The target is a PqqD family protein from Bacteroidota.

Target sequence: MDFKIIFLPVGYDIKDVNNDNTDINVVLPNNKVYFGTLFTQKNIQVLMEKDEQIFFWSTDMVIVKDLSKSTIHKAIQELFDTNYLTHAFSEIGNISEVFAMYKSFEAVPYIDLSIV

Starting minibinder sequence: MKITKEEVEEKLLELKELIESANPPNFKEDHKRAYKGLKKLFEEVEESDIPEEDKEEFYNDIHAMKPQVLHKMKKITGSEEEAEELLQ

The two are predicted to dock like this:
């Protein structure tokens, strides 16, 4: 198993997969936690128009086709497979430091996003 | 009044939205408010009558959201020390 994806808080659901953004944690078997932000193109446009921005930025941003769970899983899998994940996202700590309940990668609940 | 499970869930979503919507010009202030809100919510959960199993899940969420806020503040300030001071 290459990675596990965590959305916070538990039970969080994306309201509009074509127009939203979300923070994401990706945990690796070496017990590192990586942080990134996922945005749809439409959401970036909406946010820029709301504040009349001439540029847009966010921390550790990856732009995705949509925020469906299958698209998110495929994007993270491709970033992992190409060794770009640790460059696109930032390490924010070890699993046991970031989470109160999880001591290691094995303890993190796995949710198969490919079937949801 | 002691906070209910449903109120904790609602506050967590409000804090998540505050953190995720934070962009200029209010980026620093929104993250400071979010971090302070996370600390306060932790205390409210501790003092509540919520079943211990549910408290543990809330503690896990709150604990994990703090490093996200700290990381974003480090990125915008360029300084771990400044980020920690702003979130004190």
């Amino acid at each position: 198993m290459d990675f596990k994806i965590i959305f916070l808080p538990v039970g969080y659901d994306i309201k509009d997969v074509n127009n939203d953004n979300t923070d994401i944690n990706v945990v690796l078997p070496n017990n590192k936690v990586y942080f990134g932000t996922l945005f749809t193109q439409k959401n970036i446009q909406v946010l820029m128009e709301k504040d009349e921005q001439i540029f847009f930025w966010s921390t550790d941003m990856v732009i995705v086709k949509d925020l469906s769970k299958s698209t998110i899983h495929k994007a993270i899998q491709e970033l992992f497979d190409t060794n770009y994940l640790t460059h696109a996202f930032s390490e924010i700590g070890n699993i046991s430091e970031v989470f109160a309940m999880y001591k290691s990668f094995e303890a993190v609940p796995y949710i198969d996003l490919s079937i949801v | 009044m002691k906070i209910t499970k449903e109120e904790v869930e609602e506050k967590l979503l409000e804090l998540k939205e505050l953190i995720e919507s934070a962009n200029p010009p209010n980026f620093k202030e929104d993250h400071k408010r979010a971090y302070k809100g996370l600390k306060k919510l932790f205390e409210e959960v501790e003092e509540s009558d919520i079943p211990e199993e549910d408290k543990e899940e809330f503690y896990n969420d709150i604990h994990a959201m703090k490093p996200q806020v700290l990381h974003k503040m480090k990125k915008i300030t360029g300084s771990e020390e400044e980020a920690e001071e702003l979130l004190q």

All structures and outcomes here are computed predictions, untested by experiment.

The first variant changes the binder by Glu17Asp, in helix 1, where the glutamate forms a salt bridge with target Lys15. It is neither a better nor a poorer predicted binder, and the starting design remains the baseline. The shorter aspartate loses the bridge, which suggests that this charge pair contributes little.

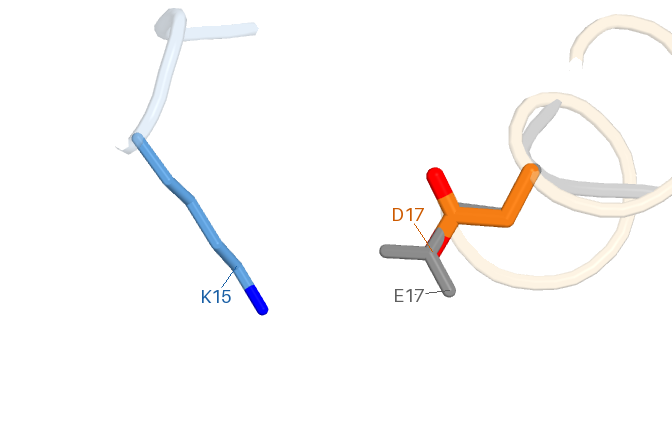
Glu17Asp beside target Lys15, with the old side chain gray, the new one orange and target residues blue. In every panel, a dashed line is a polar contact in that particular model; the discussion ignores those that don't recur across predictions.

Pro67Lys replaces a helix 3 proline that rests against target Val98. The result is a better predicted binder and becomes the baseline. The lysine only grazes target Glu97 and Val98, while binder Glu57 gains contact with target Met101 and binder Lys75 hydrogen-bonds to target Ser90. Proline disrupts helical hydrogen bonding, so the gain may come from a more regular helix.

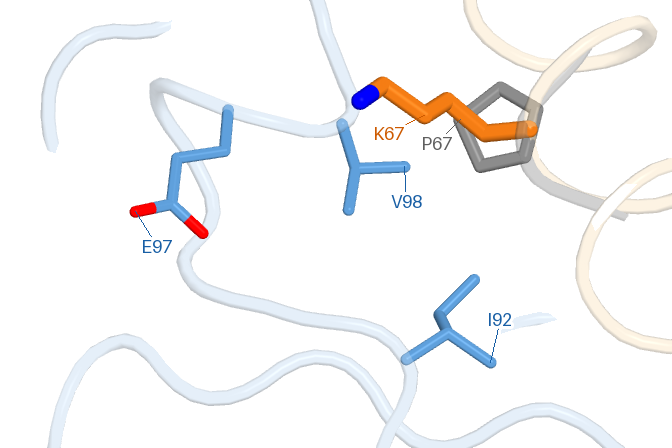
Pro67Lys with target Ile92, Glu97 and Val98.

Ala64Ile enlarges a helix 3 residue that touches target Leu8 and Phe99. This makes a poorer predicted binder and is dropped. Isoleucine keeps both neighbors and adds target Val98, but its branched side chain probably crowds a spot where the helix lies close to the target.

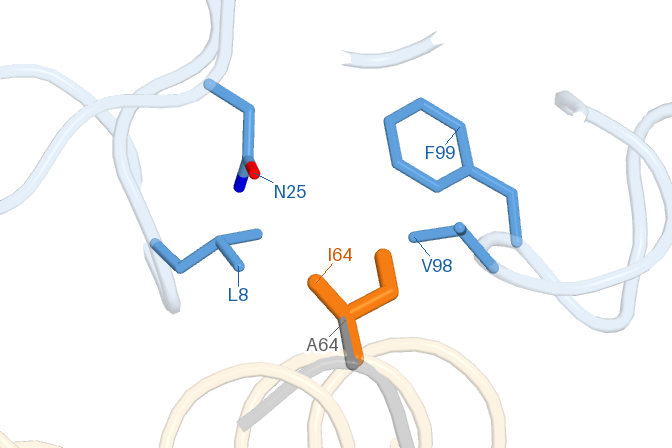
Ala64Ile with target Leu8, Asn25, Val98 and Phe99.

Asn23Phe + Lys39Leu alters the loop after helix 1, where binder Asn23 touches target Phe56, and a helix 2 position with no lasting target contact. Together they give a better predicted binder, and both are kept. The new phenylalanine lies against target Phe39, Leu47, Phe56 and Ser58, while binder Leu39 stays off the interface. Covering this largely hydrophobic patch is a plausible reason, though neither change is tested alone.

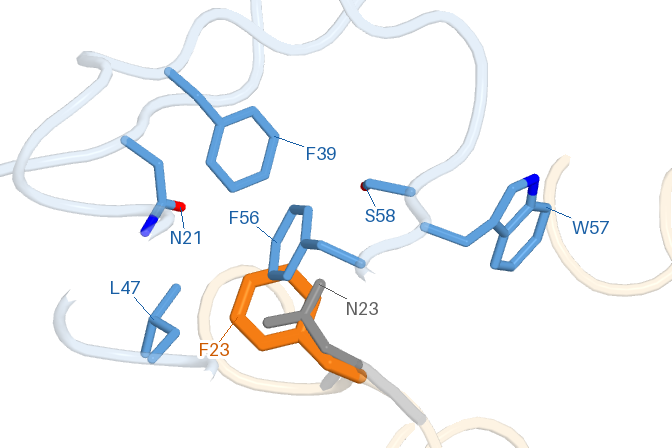
Asn23Phe with target Phe39, Leu47, Phe56 and Ser58.

Glu56Arg reverses the charge of a helix 3 residue that just brushes target Met101. Predicted binding is essentially unchanged, and the baseline stays. Arginine makes the same glancing contact, so charge seems to matter little here.

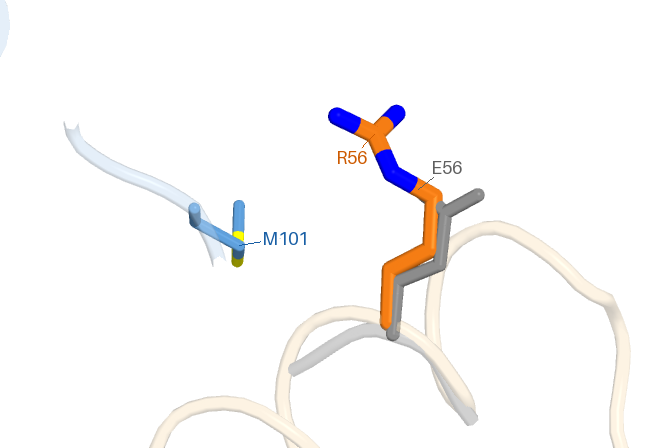
Glu56Arg beside target Met101.

Lys72Tyr replaces a helix 3 lysine that forms a salt bridge with target Asp23 and lies against target Phe35 and Thr59. The variant is a far poorer predicted binder and is discarded. Tyrosine keeps the Phe35 contact and hydrogen-bonds to target Asp23 and Thr37, but binder Phe23 loses target Ser58, and binder Phe27 loses target Trp57 and Thr59. A neutral hydrogen bond is probably a weak substitute for the charge pair, and the ring may also shift the binder.

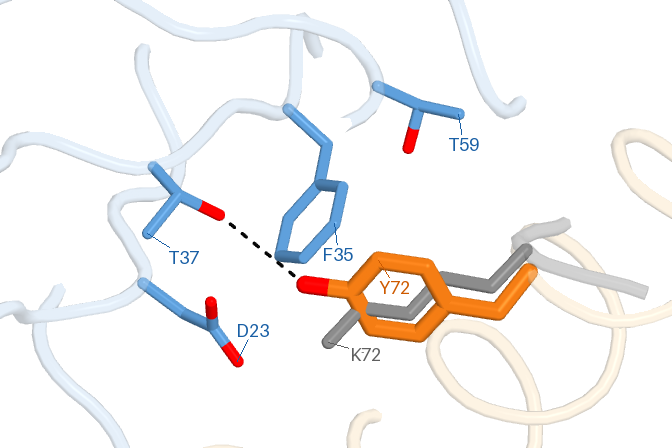
Lys72Tyr with target Asp23, Phe35, Thr37 and Thr59.

Pro25Val changes a loop residue that has only marginal contact with target Gln53. A better predicted binder results, and it takes over as the baseline. Valine settles against target Asp51 and Gln53, and the contacts of helix 1 rearrange, with both gains and losses. Releasing the proline's backbone constraint may let the loop fit the target more closely.

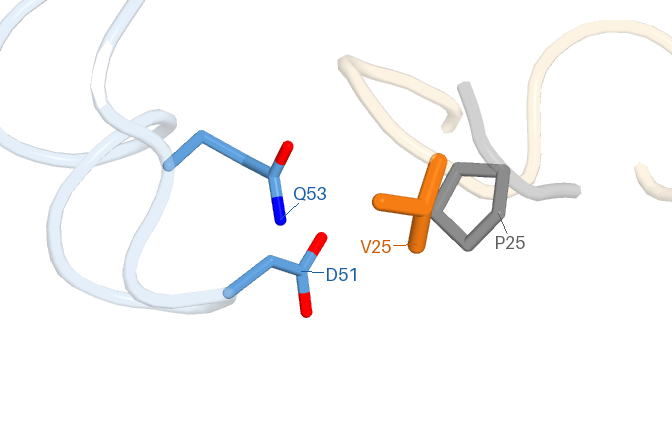
Pro25Val with target Asp51 and Gln53.

Lys16Thr + Asn60Phe + Gln68Leu changes three hydrogen-bonding residues. In helix 1, Lys16 touches target Pro9 and bonds to the backbone of target Asp13. In helix 3, Asn60 lies against target Phe99 and Met101 and bonds to the backbone of target Ala100 and Met101, while Gln68 bonds to target Asn25 and touches target Phe35. The combination is a poorer predicted binder and is not kept. Thr16 hardly reaches Pro9, Phe60 rests on Ala100 and Met101, and Leu68 keeps only Phe35. The lost hydrogen bonds are the likely cost, though no single change can be blamed.

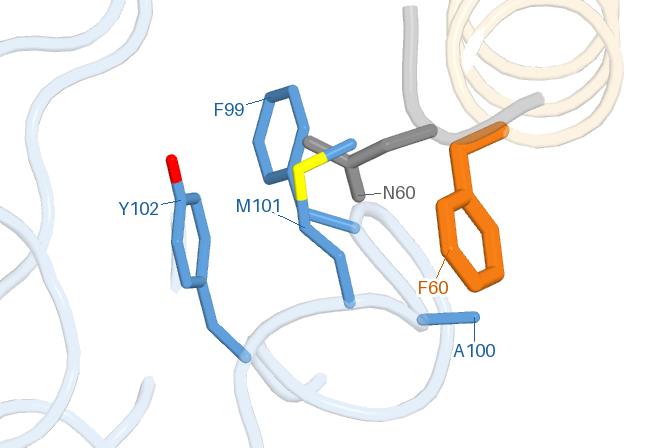
Asn60Phe with target Phe99, Ala100, Met101 and Tyr102.

His31Tyr alters a helix 2 residue that makes no persistent contact with the target. It yields a much poorer predicted binder, so the histidine stays. Tyrosine does not engage the target either, although binder Phe23 loses target Leu47 and binder Glu9 loses target Val10. The contacts do not explain so large a drop; the bigger ring may disturb the binder's own packing.

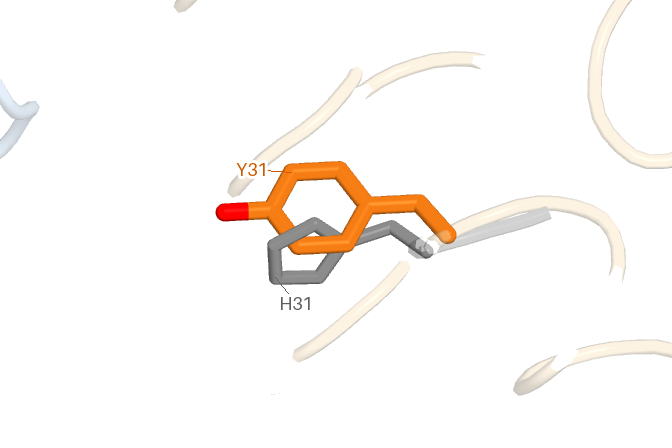
His31Tyr, with no target residue close enough to draw.

His63Lys + Ala64Gly + Gln68Asn reworks the middle of helix 3. His63 hydrogen-bonds to the backbone of target Glu97 and touches target Val98 and Phe99, Ala64 touches Phe99, and Gln68 bonds to target Asn25 while touching target Phe35. This is a better predicted binder, and all three changes enter the baseline. Lys63 runs along target Val98, Phe99 and Ala100, Gly64 makes only light contact, and Asn68 keeps both of the glutamine's partners. Smaller residues at 64 and 68 may let the helix sit closer, which would fit the Ala64Ile result, but the contributions cannot be separated.

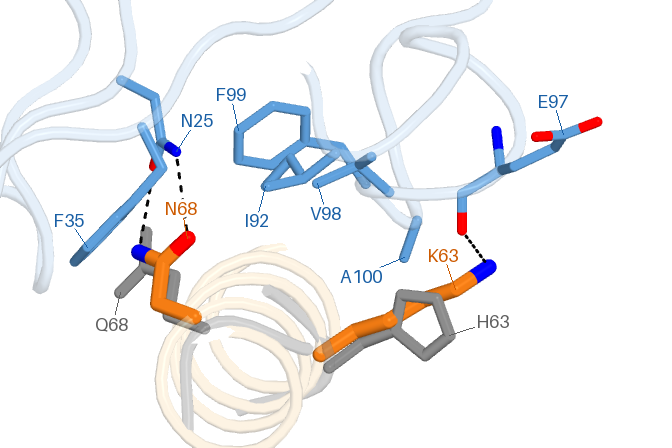
His63Lys and Gln68Asn with target Asn25, Phe35, Glu97, Val98, Phe99 and Ala100.

His31Tyr + Glu47Lys combines two helix 2 changes, both at positions without stable target contacts. The pair makes a poorer predicted binder and is set aside. Neither new residue engages the target, and binder Phe27 loses target Trp57. A second decline with Tyr31 points to an indirect effect of that residue, though Lys47 may contribute.

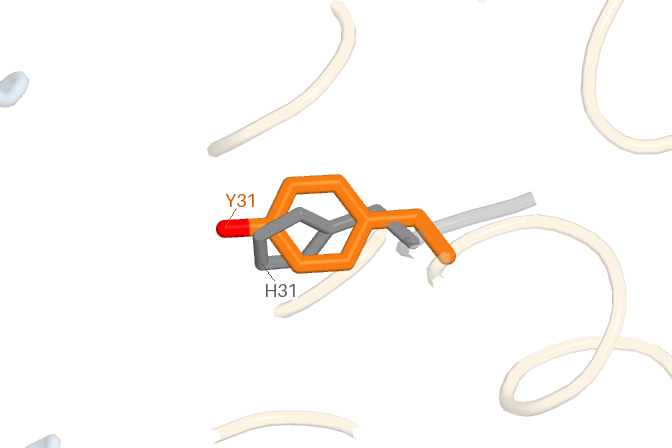
His31Tyr, with no target residue within drawing distance.

Ser21Gln + Asn26Thr changes a helix 1 serine whose backbone hydrogen-bonds to target Lys50 and a loop asparagine with no regular target partner. The variant is about as good a predicted binder as the baseline, which is retained. Gln21 keeps the bond, as expected for one made by the backbone, and Thr26 only skims Lys50.

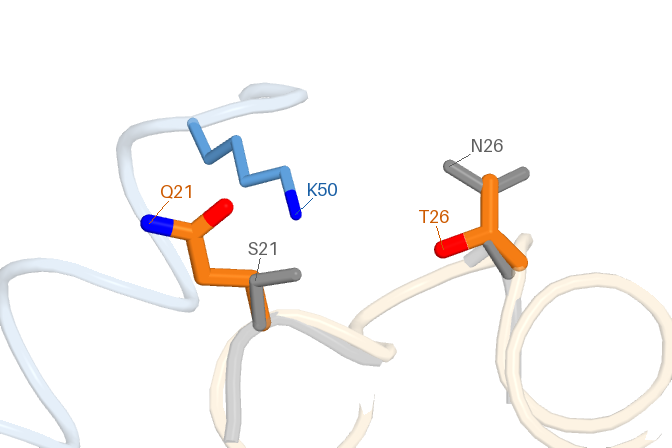
Ser21Gln and Asn26Thr beside target Lys50.

In Leu15Tyr + Pro24His + Pro51Glu, only the loop residue Pro24 starts in steady contact, with target Asp51 and Gln53; Leu15 is in helix 1 and Pro51 in another loop. Predicted binding stays level, and none of the changes is adopted. His24 touches target Gln53 and Phe56, binder Val25 loses target Asp51, and the other two new residues stay off the interface. The loop appears to trade one contact for another.

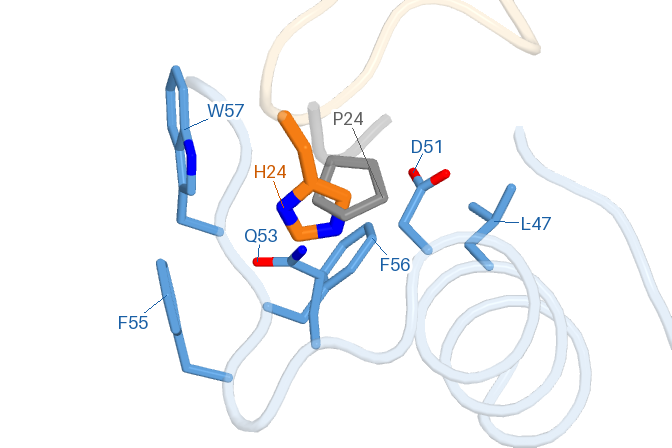
Pro24His with target Asp51, Gln53 and Phe56.

Leu13Glu + Glu17Met + Phe23Leu changes helix 1 and the following loop. Leu13 touches target Tyr12, and Glu17 pairs with target Lys15. Phe23 covers target Phe39, Leu47, Phe56 and Ser58, and its backbone bonds to target Lys50. The outcome is a comparable predicted binder, leaving the baseline in place. Glu13 takes over the Lys15 salt bridge, Met17 has no consistent partner, and Leu23 touches target Leu47 and Asp51. The aromatic ring seems dispensable, unless the other changes compensate.

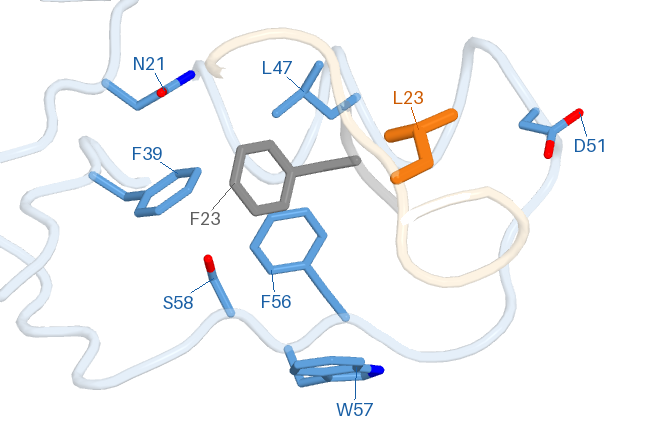
Phe23Leu with target Phe39, Leu47, Asp51, Phe56 and Ser58.

Asn68Pro + Lys72Ser replaces the helix 3 residues that hydrogen-bond to target Asn25 and form the salt bridge with target Asp23, respectively; both also touch target Phe35. It is a far poorer predicted binder and is rejected. Pro68 lies against target Phe35 and Ile92, and Ser72 scarcely reaches target Phe35 and Thr59. Both polar links disappear, and binder Leu13 and Lys16 lose target Tyr12. The missing links and a proline within the helix could each account for part of the decline.

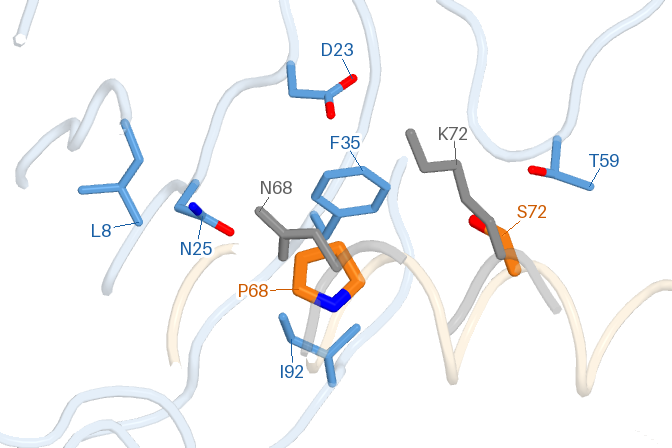
Asn68Pro and Lys72Ser with target Asp23, Asn25, Phe35, Thr59 and Ile92.

Glu85Lys reverses a charge in helix 4, at a position with no sustained target contact. The predicted binder is no better or poorer, and the baseline holds. The lysine also stays clear of the target, which probably explains the indifference.

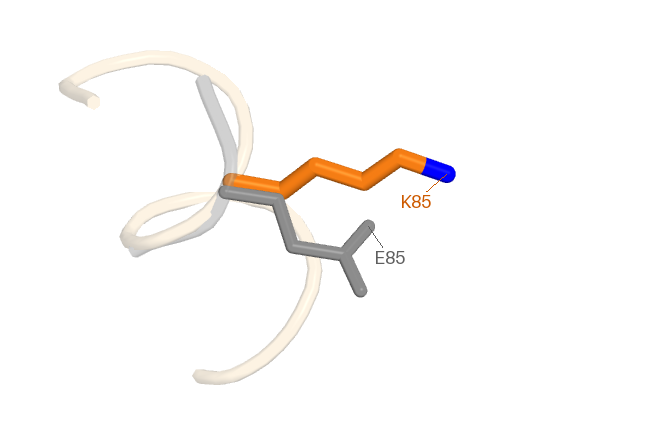
Glu85Lys, with no target residue near enough to show.

Glu20Lys + Phe23Ile + Lys75Glu combines two charge reversals with a smaller loop residue. In helix 1, Glu20 hydrogen-bonds to target Tyr12 and Asn21 but sits near the like charge of target Asp20. Phe23 covers the patch around target Phe56. In helix 3, Lys75 pairs with target Asp60, bonds to target Ser90 and touches target Thr59. This variant roughly ties the baseline as a predicted binder and is not carried forward. Lys20 gains a salt bridge with Asp20, Glu75 now faces a like charge in Asp60, and Ile23 only brushes target Leu47 and Phe56. Gains and losses may be cancelling.

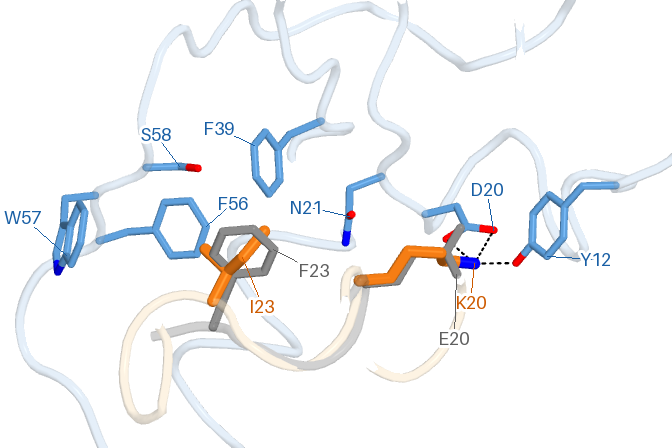
Phe23Ile and Glu20Lys with target Tyr12, Asp20, Asn21, Phe39 and Phe56.

Lys72Pro changes the helix 3 lysine that pairs with target Asp23 and touches target Phe35. The result is a poorer predicted binder, and the lysine stays. Proline keeps only the Phe35 contact and may strain the helix. Every variant at position 72 loses the salt bridge and fares worse, which suggests that the charge pair matters.

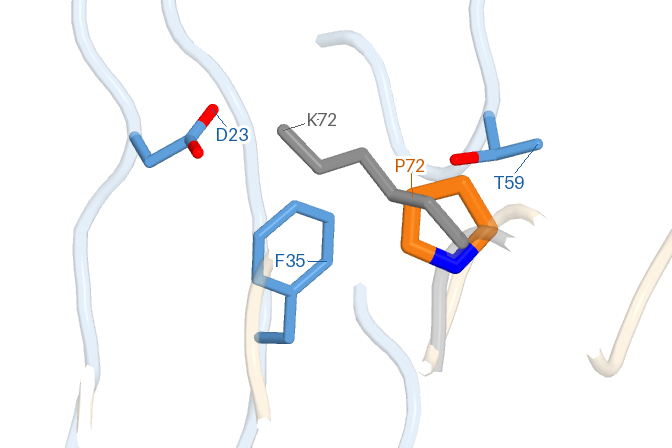
Lys72Pro with target Asp23, Phe35 and Thr59.

Lys32Arg swaps a helix 2 residue that does not consistently touch the target. Predicted binding is about the same, and the change is not kept. Arginine preserves the charge and likewise finds no target partner.

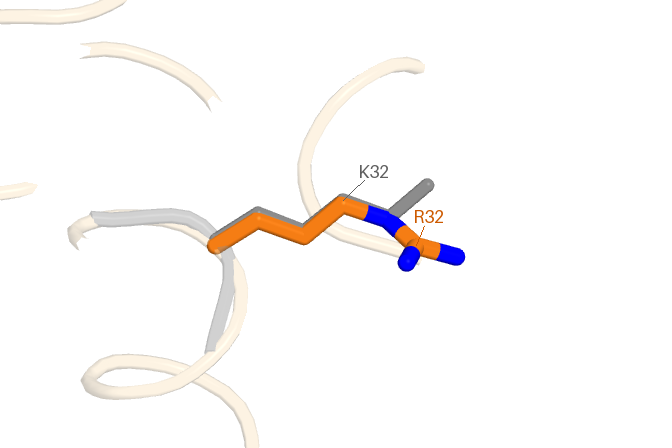
Lys32Arg, with no target residue in drawing range.

The best design carries Asn23Phe + Pro25Val + Lys39Leu + His63Lys + Ala64Gly + Pro67Lys + Gln68Asn. It is a far better predicted binder than the starting design, and its interface is modelled with confidence.

Final sequence: MKITKEEVEEKLLELKELIESAFPVNFKEDHKRAYKGLLKLFEEVEESDIPEEDKEEFYNDIKGMKKNVLHKMKKITGSEEEAEELLQ

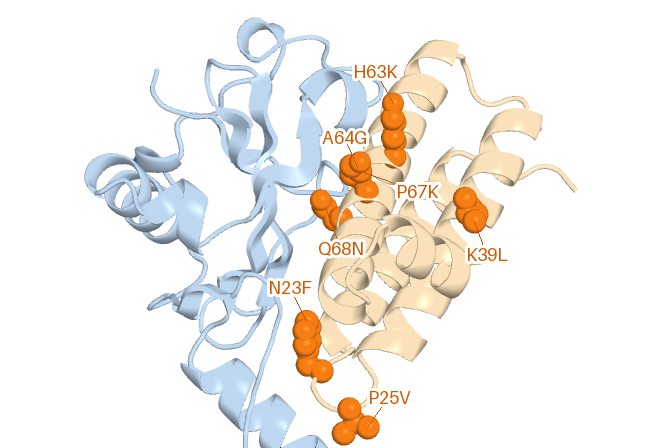
The final complex, with the target pale blue, the binder pale orange and side chains that differ from the start as orange spheres.

Against this target, the predictions favor a helix 3 that combines a close fit with specific polar links. The best-supported preference is lysine at binder position 72, paired with target Asp23. Amides at 60 and 68 appear suited to hydrogen bonding with the target's Ala100 and Met101 backbone and with target Asn25, though the evidence comes from combined changes. Position 64 favors a small residue, and lysines at 63 and 67 lie along the surface around target Val98. Binder His71, Lys75 and Ile76 extend the modelled interface to target Asp60 and Trp57, but none is tested alone.

In the loop, the predictions favor valine over proline at 25, beside target Asp51 and Gln53. A hydrophobic residue at 23, facing target Leu47 and Phe56, also looks useful, although it may not need to be aromatic. Helix 1 meets target Pro9 and Tyr12 through binder Leu12, Leu13 and Lys16, and its salt bridge from position 17 seems optional. The predictions disfavor losing the positive charge at 72, proline in the contacting stretch of helix 3, a bulky branched residue at 64, trading the hydrogen-bonding side chains together for less polar ones, and tyrosine at 31, even though that position makes no steady contact with the target.